# Varying a nanobody against a thioesterase superfamily protein

The surface this nanobody covers is mostly β-strand, bordered by loops and a small piece of helix. It belongs to a protein of the thioesterase superfamily, and it mixes hydrophobic side chains with charged ones.

Target sequence: MSNATVLFEYPLEIRWGDMDALGHVNNVIYFRYFEQTRAAWLASIGEEGTINSADQGPLIITADATYLKPVVYPAQLLIRMLGEAPGRSSFVVRYEIFKRDDPETIYTTGSTKIVWADQKAGKSIPVPDHIRALLPKA

Starting nanobody sequence: EVQLVESGGGLVQPGGSLTLSCAASGSLSGFPTLAWYRQAPGKKRELVAGILFFNILDYADSVKGRFTISRDNAKNSVYLQMNSLRAEDTAVYYCAVRGKRLFGKAHWGQGTLVTVSS

Modelled complex:
Amino acid sequence: MSNATVLFEYPLEIRWGDMDALGHVNNVIYFRYFEQTRAAWLASIGEEGTINSADQGPLIITADATYLKPVVYPAQLLIRMLGEAPGRSSFVVRYEIFKRDDPETIYTTGSTKIVWADQKAGKSIPVPDHIRALLPKA
Amino acid sequence: EVQLVESGGGLVQPGGSLTLSCAASGSLSGFPTLAWYRQAPGKKRELVAGILFFNILDYADSVKGRFTISRDNAKNSVYLQMNSLRAEDTAVYYCAVRGKRLFGKAHWGQGTLVTVSS
């Protein structure tokens, strides 16, 4: 748990339409924020092809979020993404969501378990060496 | 525990320039996230400029093209070059850093006052 280290930080402006009838960002929408952060991270490390390819890449097998404080439009967020020590084919990513102007208040936390997969073959494959190198040692 | 000391604030005329410096008591290599914030009287603190992980730069819209954040790891320092200053840039400016660990806290300096006035 505490062995996670930062992989990426992503500023994100929410949209008015992200809110639901209860007057704050819908809980399901936060998973889109996690996804966008993850995609931007992959792009930042030269994995644009993986984002747009159906051949090999990361698959999400579990995802969770804990909603500590509601987010209301307008808001600019800063999303920190951290990686845990990997297994052979998998690793867990953690998320911390702050407002851009308030780095002391966590609004949402979350995690995703990622498995590197060959989608054509329908099976897991080892985490690529260059991804593994960014993660803490097991 | 890192200590941060800002300097370089002062009184400047509109259109002028200032360079703010933030000196750290130890190595900044453990702090991939560096930022300058500001707080004007009666207003909420706001981000001015940040160096995020992977050296991604993040600037408030109000300062884009006028301010430049940079760091010098050899001197354990963060800088904010402020050009074309305006009256609305008047504020106390704070340096902040954040480490790379989960739930790591931000570390703050004491602040330096910038006053833009004719």

The structures here are computed, and every change in binding is a prediction rather than a measurement. Each variant is compared with the parent sequence, meaning the best design up to that point. Residues are numbered sequentially along each chain, without an antibody numbering scheme.

## 1. Ala106→Val

Is binding preserved, improved or reduced following Ala106→Val in CDR3? It is predicted to improve. Alanine only grazes the target's Glu104, whereas valine rests against both Pro103 and Glu104 in that loop. Its two extra methyl groups probably fill space that alanine leaves open. Val106 is carried forward.

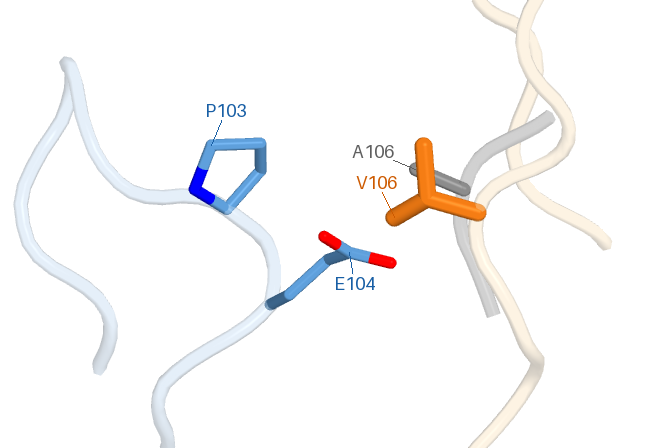
Ala106→Val beside target Pro103 and Glu104, with the old side chain gray, the new one orange and target residues blue. Throughout, dashed lines are the polar contacts of just the one model drawn; some don't hold up in repeat predictions, and the text doesn't count them.

## 2. Ile56→Val

Does Ile56→Val in CDR2 make the binder stickier? No, it is predicted to be about equally sticky. Isoleucine leans on the target's Phe8, while the shorter valine makes no lasting contact, suggesting that this touch contributes little. The parent sequence keeps Ile56.

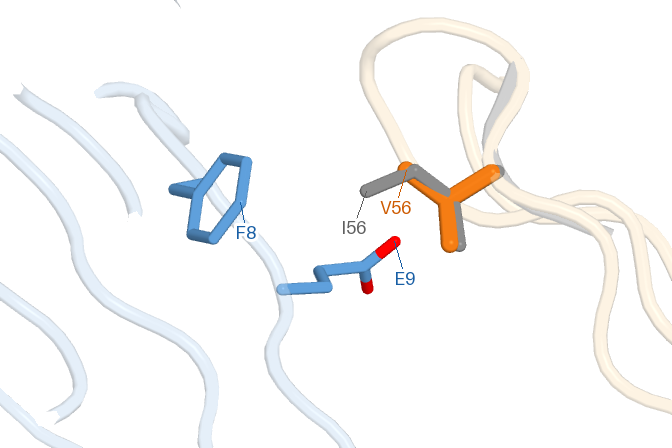
Ile56→Val near target Phe8 and Glu9.

## 3. Tyr59→Asp and Val106→Asp

Would you expect Tyr59→Asp in CDR2, with Val106→Asp in CDR3, to loosen the binder's hold? Yes, the predicted hold loosens greatly. In the parent sequence, Tyr59's backbone hydrogen-bonds to target Arg100, and Val106 sits against target Pro103 and Glu104.

The variant cannot be placed reliably on the target, so its contacts are unknown. An aspartate beside target Glu104 could replace hydrophobic packing with charge repulsion, but either substitution may be responsible. Neither is kept.

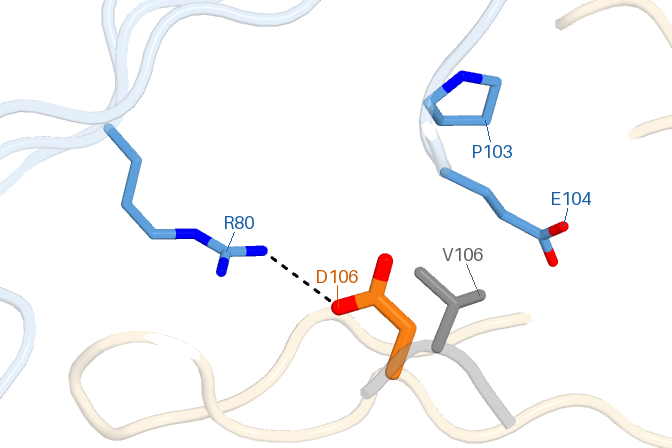
Val106→Asp with target Arg80, Pro103 and Glu104.

## 4. Arg98→Ile and Lys100→Asp

Are Arg98→Ile and Lys100→Asp, both in CDR3, likely to make the binder stickier? No, it is predicted to be far less sticky. The binder's Arg98 normally lies against target Arg80 and Phe98 and hydrogen-bonds to the backbone of target Pro103. Its Lys100 touches target Val6 and pairs with it backbone to backbone.

No trustworthy bound arrangement emerges for this variant. Changes in the loop's shape or charge could be at fault, though the two effects cannot be separated. The parent sequence stands.

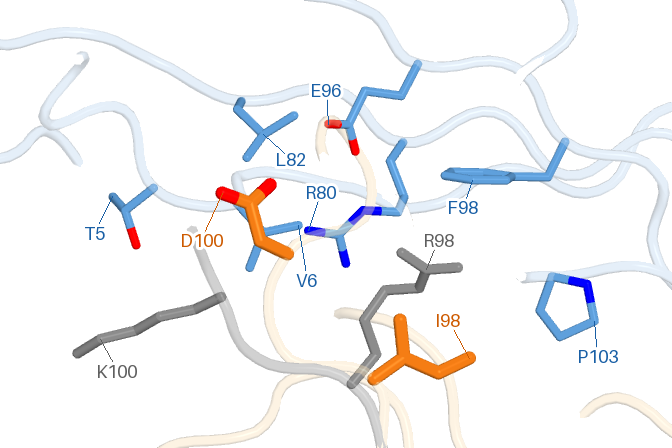
Arg98→Ile and Lys100→Asp laid onto the parent's pose, near target Val6, Arg80, Phe98 and Pro103.

## 5. Leu52→Tyr and Gly104→Ser

Does the variant with Leu52→Tyr in CDR2 and Gly104→Ser in CDR3 bind less or more avidly than the parent sequence? More avidly, by prediction. Tyrosine covers the same target residues as leucine: Glu9, Pro11 and Leu78. Serine brushes target Arg80, where glycine has no stable contact.

Elsewhere, binder Thr33 gains a hydrogen bond to target Arg80, binder Tyr37 gains one to the backbone of target Arg100, and binder Phe54 meets target Phe8. Binder Phe103 loses target Thr109. The benefit could come from the broader ring, the serine or this general resettling. Both substitutions are carried forward.

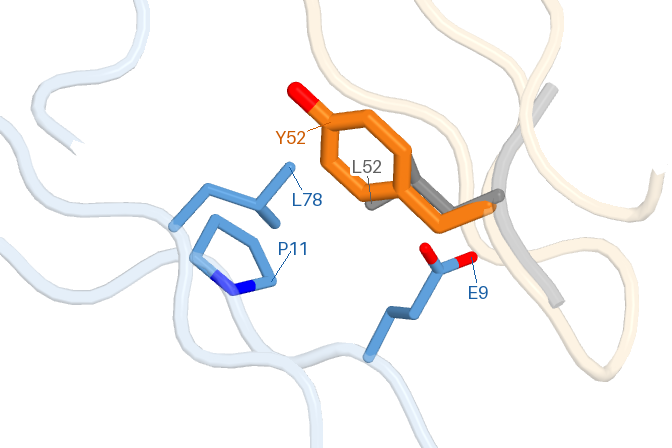
Leu52→Tyr with target Glu9, Pro11 and Leu78.

## 6. Phe54→Asn

Is binding preserved, improved or reduced following Phe54→Asn in CDR2? Computed binding improves. Phenylalanine contacts target Phe8, Ser44 and Ile45, while asparagine only skims Ser44, so local contacts do not explain the gain.

A small polar residue may let the binder settle differently: its Tyr37 now touches target Asp101 and its Leu102 forms a backbone hydrogen bond with target Ala4, although its Ile56 leaves target Pro11. Asn54 joins the parent sequence.

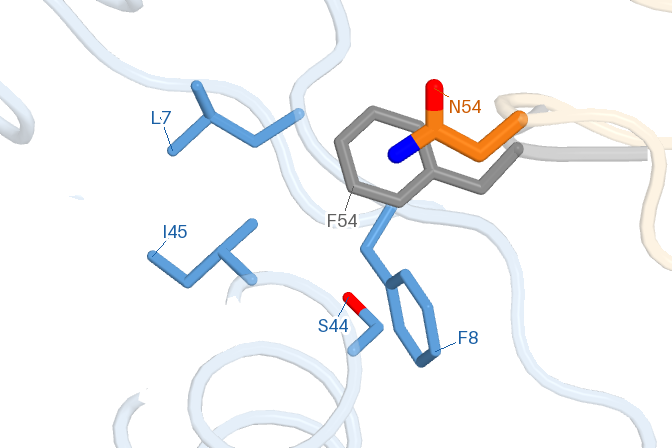
Phe54→Asn near target Leu7, Phe8, Ser44 and Ile45.

## 7. Phe53→Leu

Does Phe53→Leu in CDR2 make the binder stickier? No, its modelled stickiness is about the same. Phenylalanine lies along the target strand from Val6 to Glu9. Leucine still covers Val6 and Leu7 and keeps the backbone hydrogen bond to Glu9, which appears sufficient even though the bond to target Ala4 disappears. Phe53 stays.

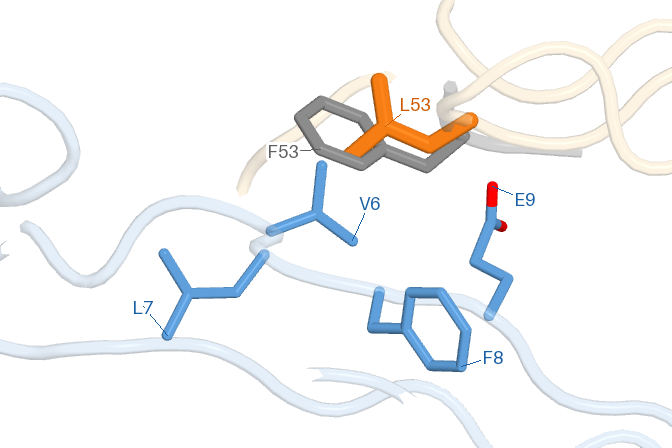
Phe53→Leu along target Val6, Leu7, Phe8 and Glu9.

## 8. Arg98→Met

Would you expect Arg98→Met to loosen the binder's hold? No, the predicted hold is essentially unchanged. Methionine retains the packing against target Arg80 and Phe98 but gives up the hydrogen bond to target Pro103, and backbone bonds from binder Tyr59, Arg101 and Leu102 also go. Removing a positive charge beside target Arg80 may offset those losses. Arg98 is retained.

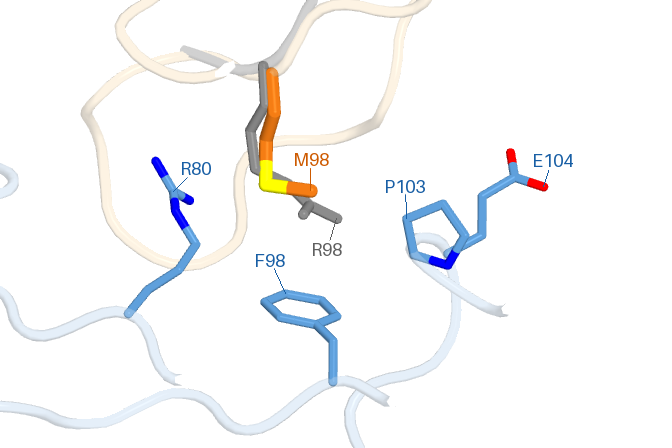
Arg98→Met with target Arg80, Phe98, Pro103 and Glu104.

## 9. Arg98→Pro

Is Arg98→Pro likely to make the binder stickier? No, it is expected to be much less sticky. Proline scarcely reaches target Glu9 and Arg80 and loses arginine's contacts with target Phe98 and Pro103. Backbone hydrogen bonds from binder Phe53 to target Glu9 and binder Gly99 to target Arg80 also vanish.

Despite some new packing in CDR2, the short, rigid residue probably leaves a gap and distorts CDR3. It is not kept.

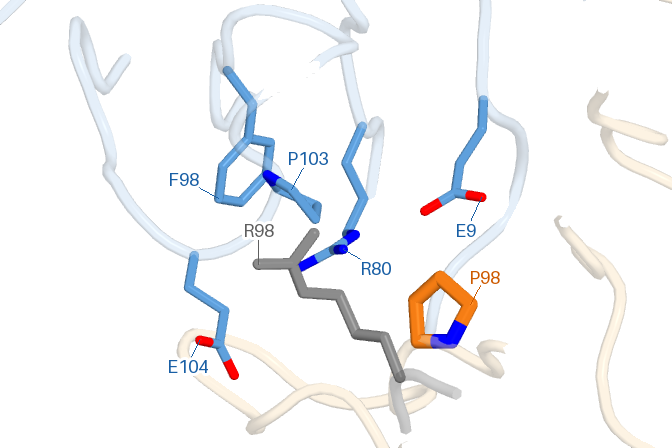
Arg98→Pro with target Glu9, Arg80, Phe98 and Pro103.

## 10. Phe53→Leu and Val106→Pro

Does combining Phe53→Leu with Val106→Pro make binding less or more avid? It is predicted to be about equally avid. Leucine again covers target Val6 and Leu7, this time without its backbone bond to Glu9. Proline takes over valine's contacts with target Pro103 and Glu104, consistent with that spot suiting a compact nonpolar residue. The parent sequence is unchanged.

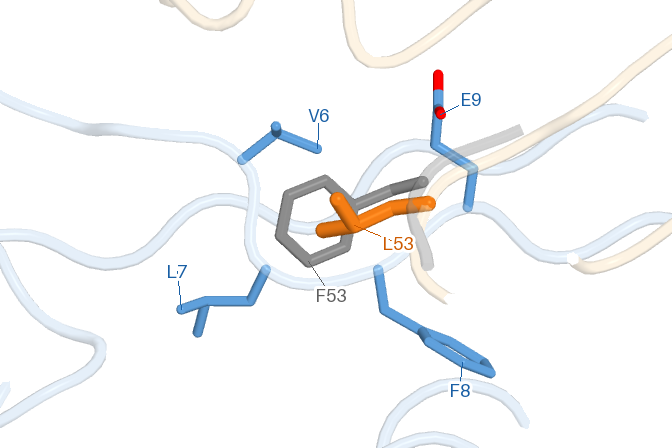
Phe53→Leu beside target residues Val6 through Glu9.

## 11. Ile56→Met

Is binding preserved, improved or reduced following Ile56→Met? Predicted binding is preserved. Methionine keeps the contact with target Phe8 and extends to target Pro11. Since neither this longer side chain nor the shorter valine makes much difference, the position seems tolerant. Ile56 remains.

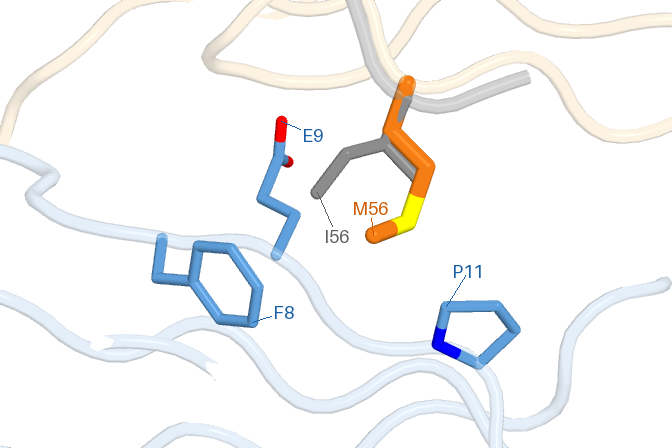
Ile56→Met near target Phe8, Glu9 and Pro11.

## 12. Ile56→Met and Arg98→Tyr

Does pairing Ile56→Met with Arg98→Tyr make the binder stickier? No, it is computed to be less sticky. Methionine still touches target Phe8. Tyrosine rests on target Pro103 but abandons target Arg80 and Phe98, and binder Arg101 and Leu102 lose backbone bonds.

Because Ile56→Met alone is neutral, tyrosine is the likelier cause. Its stiff ring may not fit where flexible arginine and methionine do. Neither substitution is adopted.

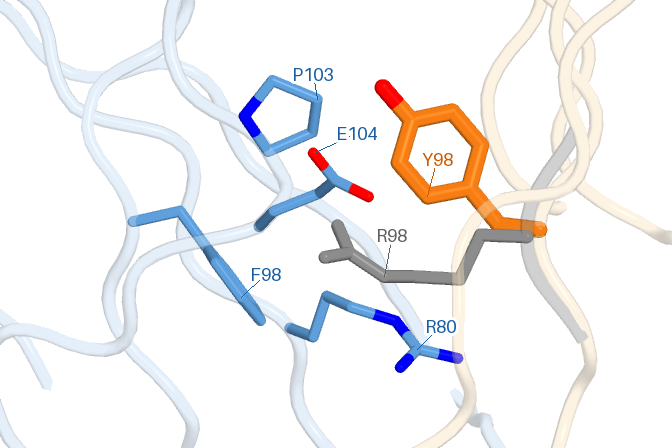
Arg98→Tyr with target Arg80, Phe98, Pro103 and Glu104.

## 13. Tyr59→Trp

Would you expect Tyr59→Trp to loosen the binder's hold? No, the modelled hold stays about the same. Both residues hydrogen-bond to target Arg100 through their backbone, which may be why the ring can be exchanged. Extra packing by binder Ile56 and Asp58 brings no evident benefit, and Tyr59 stays.

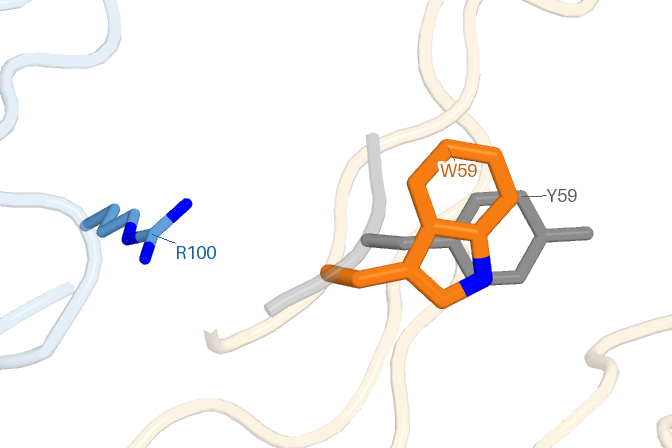
Tyr59→Trp beside target Arg100.

## 14. Lys100→Gln

Is Lys100→Gln likely to make the binder stickier? No, predicted binding is much the same. Glutamine loses lysine's contact with target Thr5 but preserves the backbone pairing with target Val6, so a positive charge seems unnecessary here. The parent sequence keeps Lys100.

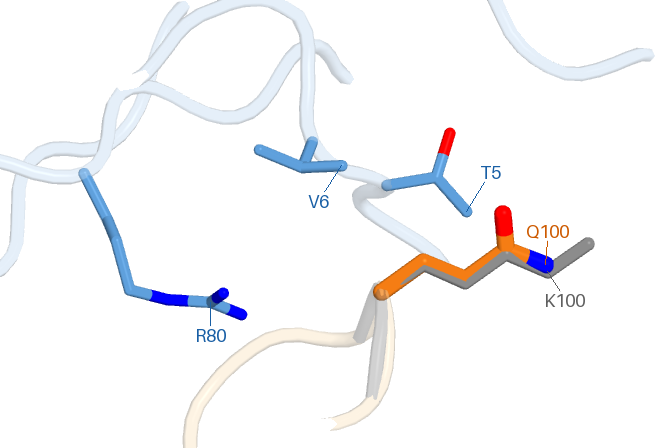
Lys100→Gln near target Thr5, Val6 and Arg80.

## 15. Lys100→Arg and Leu102→Ala

Does the CDR3 variant with Lys100→Arg and Leu102→Ala bind less or more avidly? About equally avidly, according to the prediction. Arginine drops the contact with target Thr5, and alanine gives up leucine's packing against target Leu82, Arg94 and Glu96.

Their backbone bonds to target Val6 and Ala4 survive. The main chain may matter most here, although the substitutions could also offset each other. Neither is carried forward.

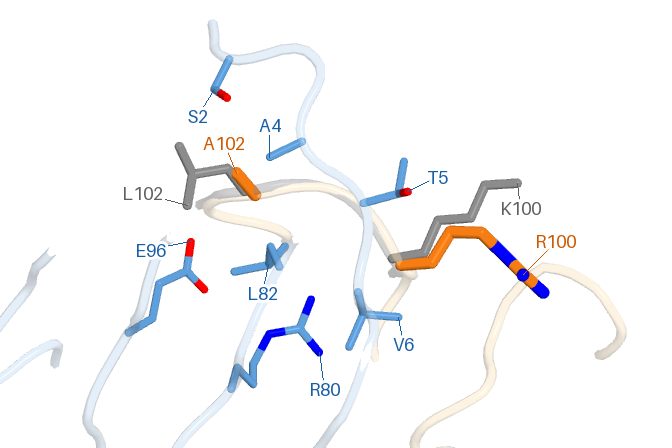
Lys100→Arg and Leu102→Ala near target Ala4, Thr5, Val6, Leu82 and Glu96.

## 16. Lys100→Arg and Ser104→Asp

Is binding preserved, improved or reduced following Lys100→Arg with Ser104→Asp? It is predicted to be preserved. Arginine keeps the backbone bond to target Val6 and also leans on it, while binder Pro32 loses that residue and binder Leu102 loses its bond to target Ala4. Aspartate lacks serine's light touch on target Arg80 and forms no salt bridge, despite its opposite charge. The parent sequence stands.

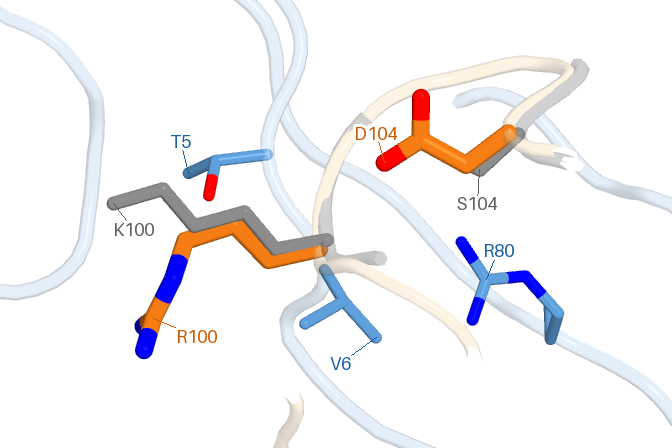
Lys100→Arg and Ser104→Asp near target Thr5, Val6 and Arg80.

## What this target wants from a binder

The best design is variant 6, which carries Leu52→Tyr, Phe54→Asn, Gly104→Ser and Ala106→Val. It is predicted to bind far better than the starting nanobody, and its interface is modelled with confidence.

Final sequence: EVQLVESGGGLVQPGGSLTLSCAASGSLSGFPTLAWYRQAPGKKRELVAGIYFNNILDYADSVKGRFTISRDNAKNSVYLQMNSLRAEDTAVYYCAVRGKRLFSKVHWGQGTLVTVSS

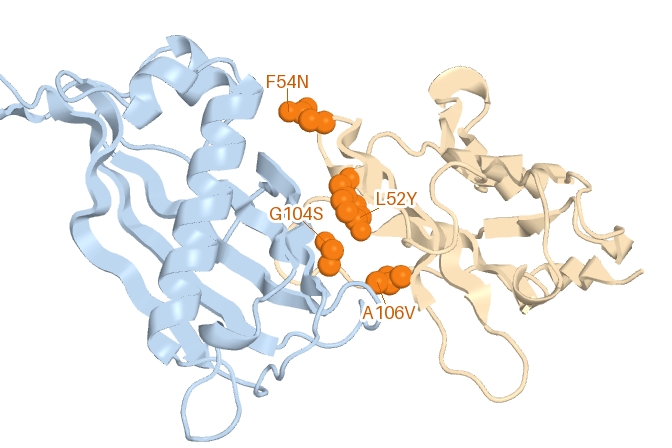
The whole final complex, with the target pale blue, the binder pale orange and side chains that differ from the start as orange spheres.

The predictions favor a compact nonpolar residue, valine or proline, at binder position 106 against target Pro103 and Glu104. At binder position 98 they favor a long, flexible side chain, arginine or methionine, that reaches target Arg80 and Phe98. In CDR2, position 53 accepts phenylalanine or leucine, and position 54 does better with asparagine than phenylalanine. Binder Tyr52 and Ser104 are favored as a pair.

Around these, the modelled interface includes binder Thr33 bonding to target Glu9 and Arg80, binder Asp58 in a salt bridge with target Arg100, and framework Tyr37, Leu47 and Trp108 against the target's Arg100–Glu104 loop. None of these is varied, so their importance is untested. Binder positions 59, 100 and 102 bond through the backbone and, like position 56, tolerate some change.

The predictions argue against proline or tyrosine at binder position 98, and against the pairs Asp59 with Asp106 and Ile98 with Asp100.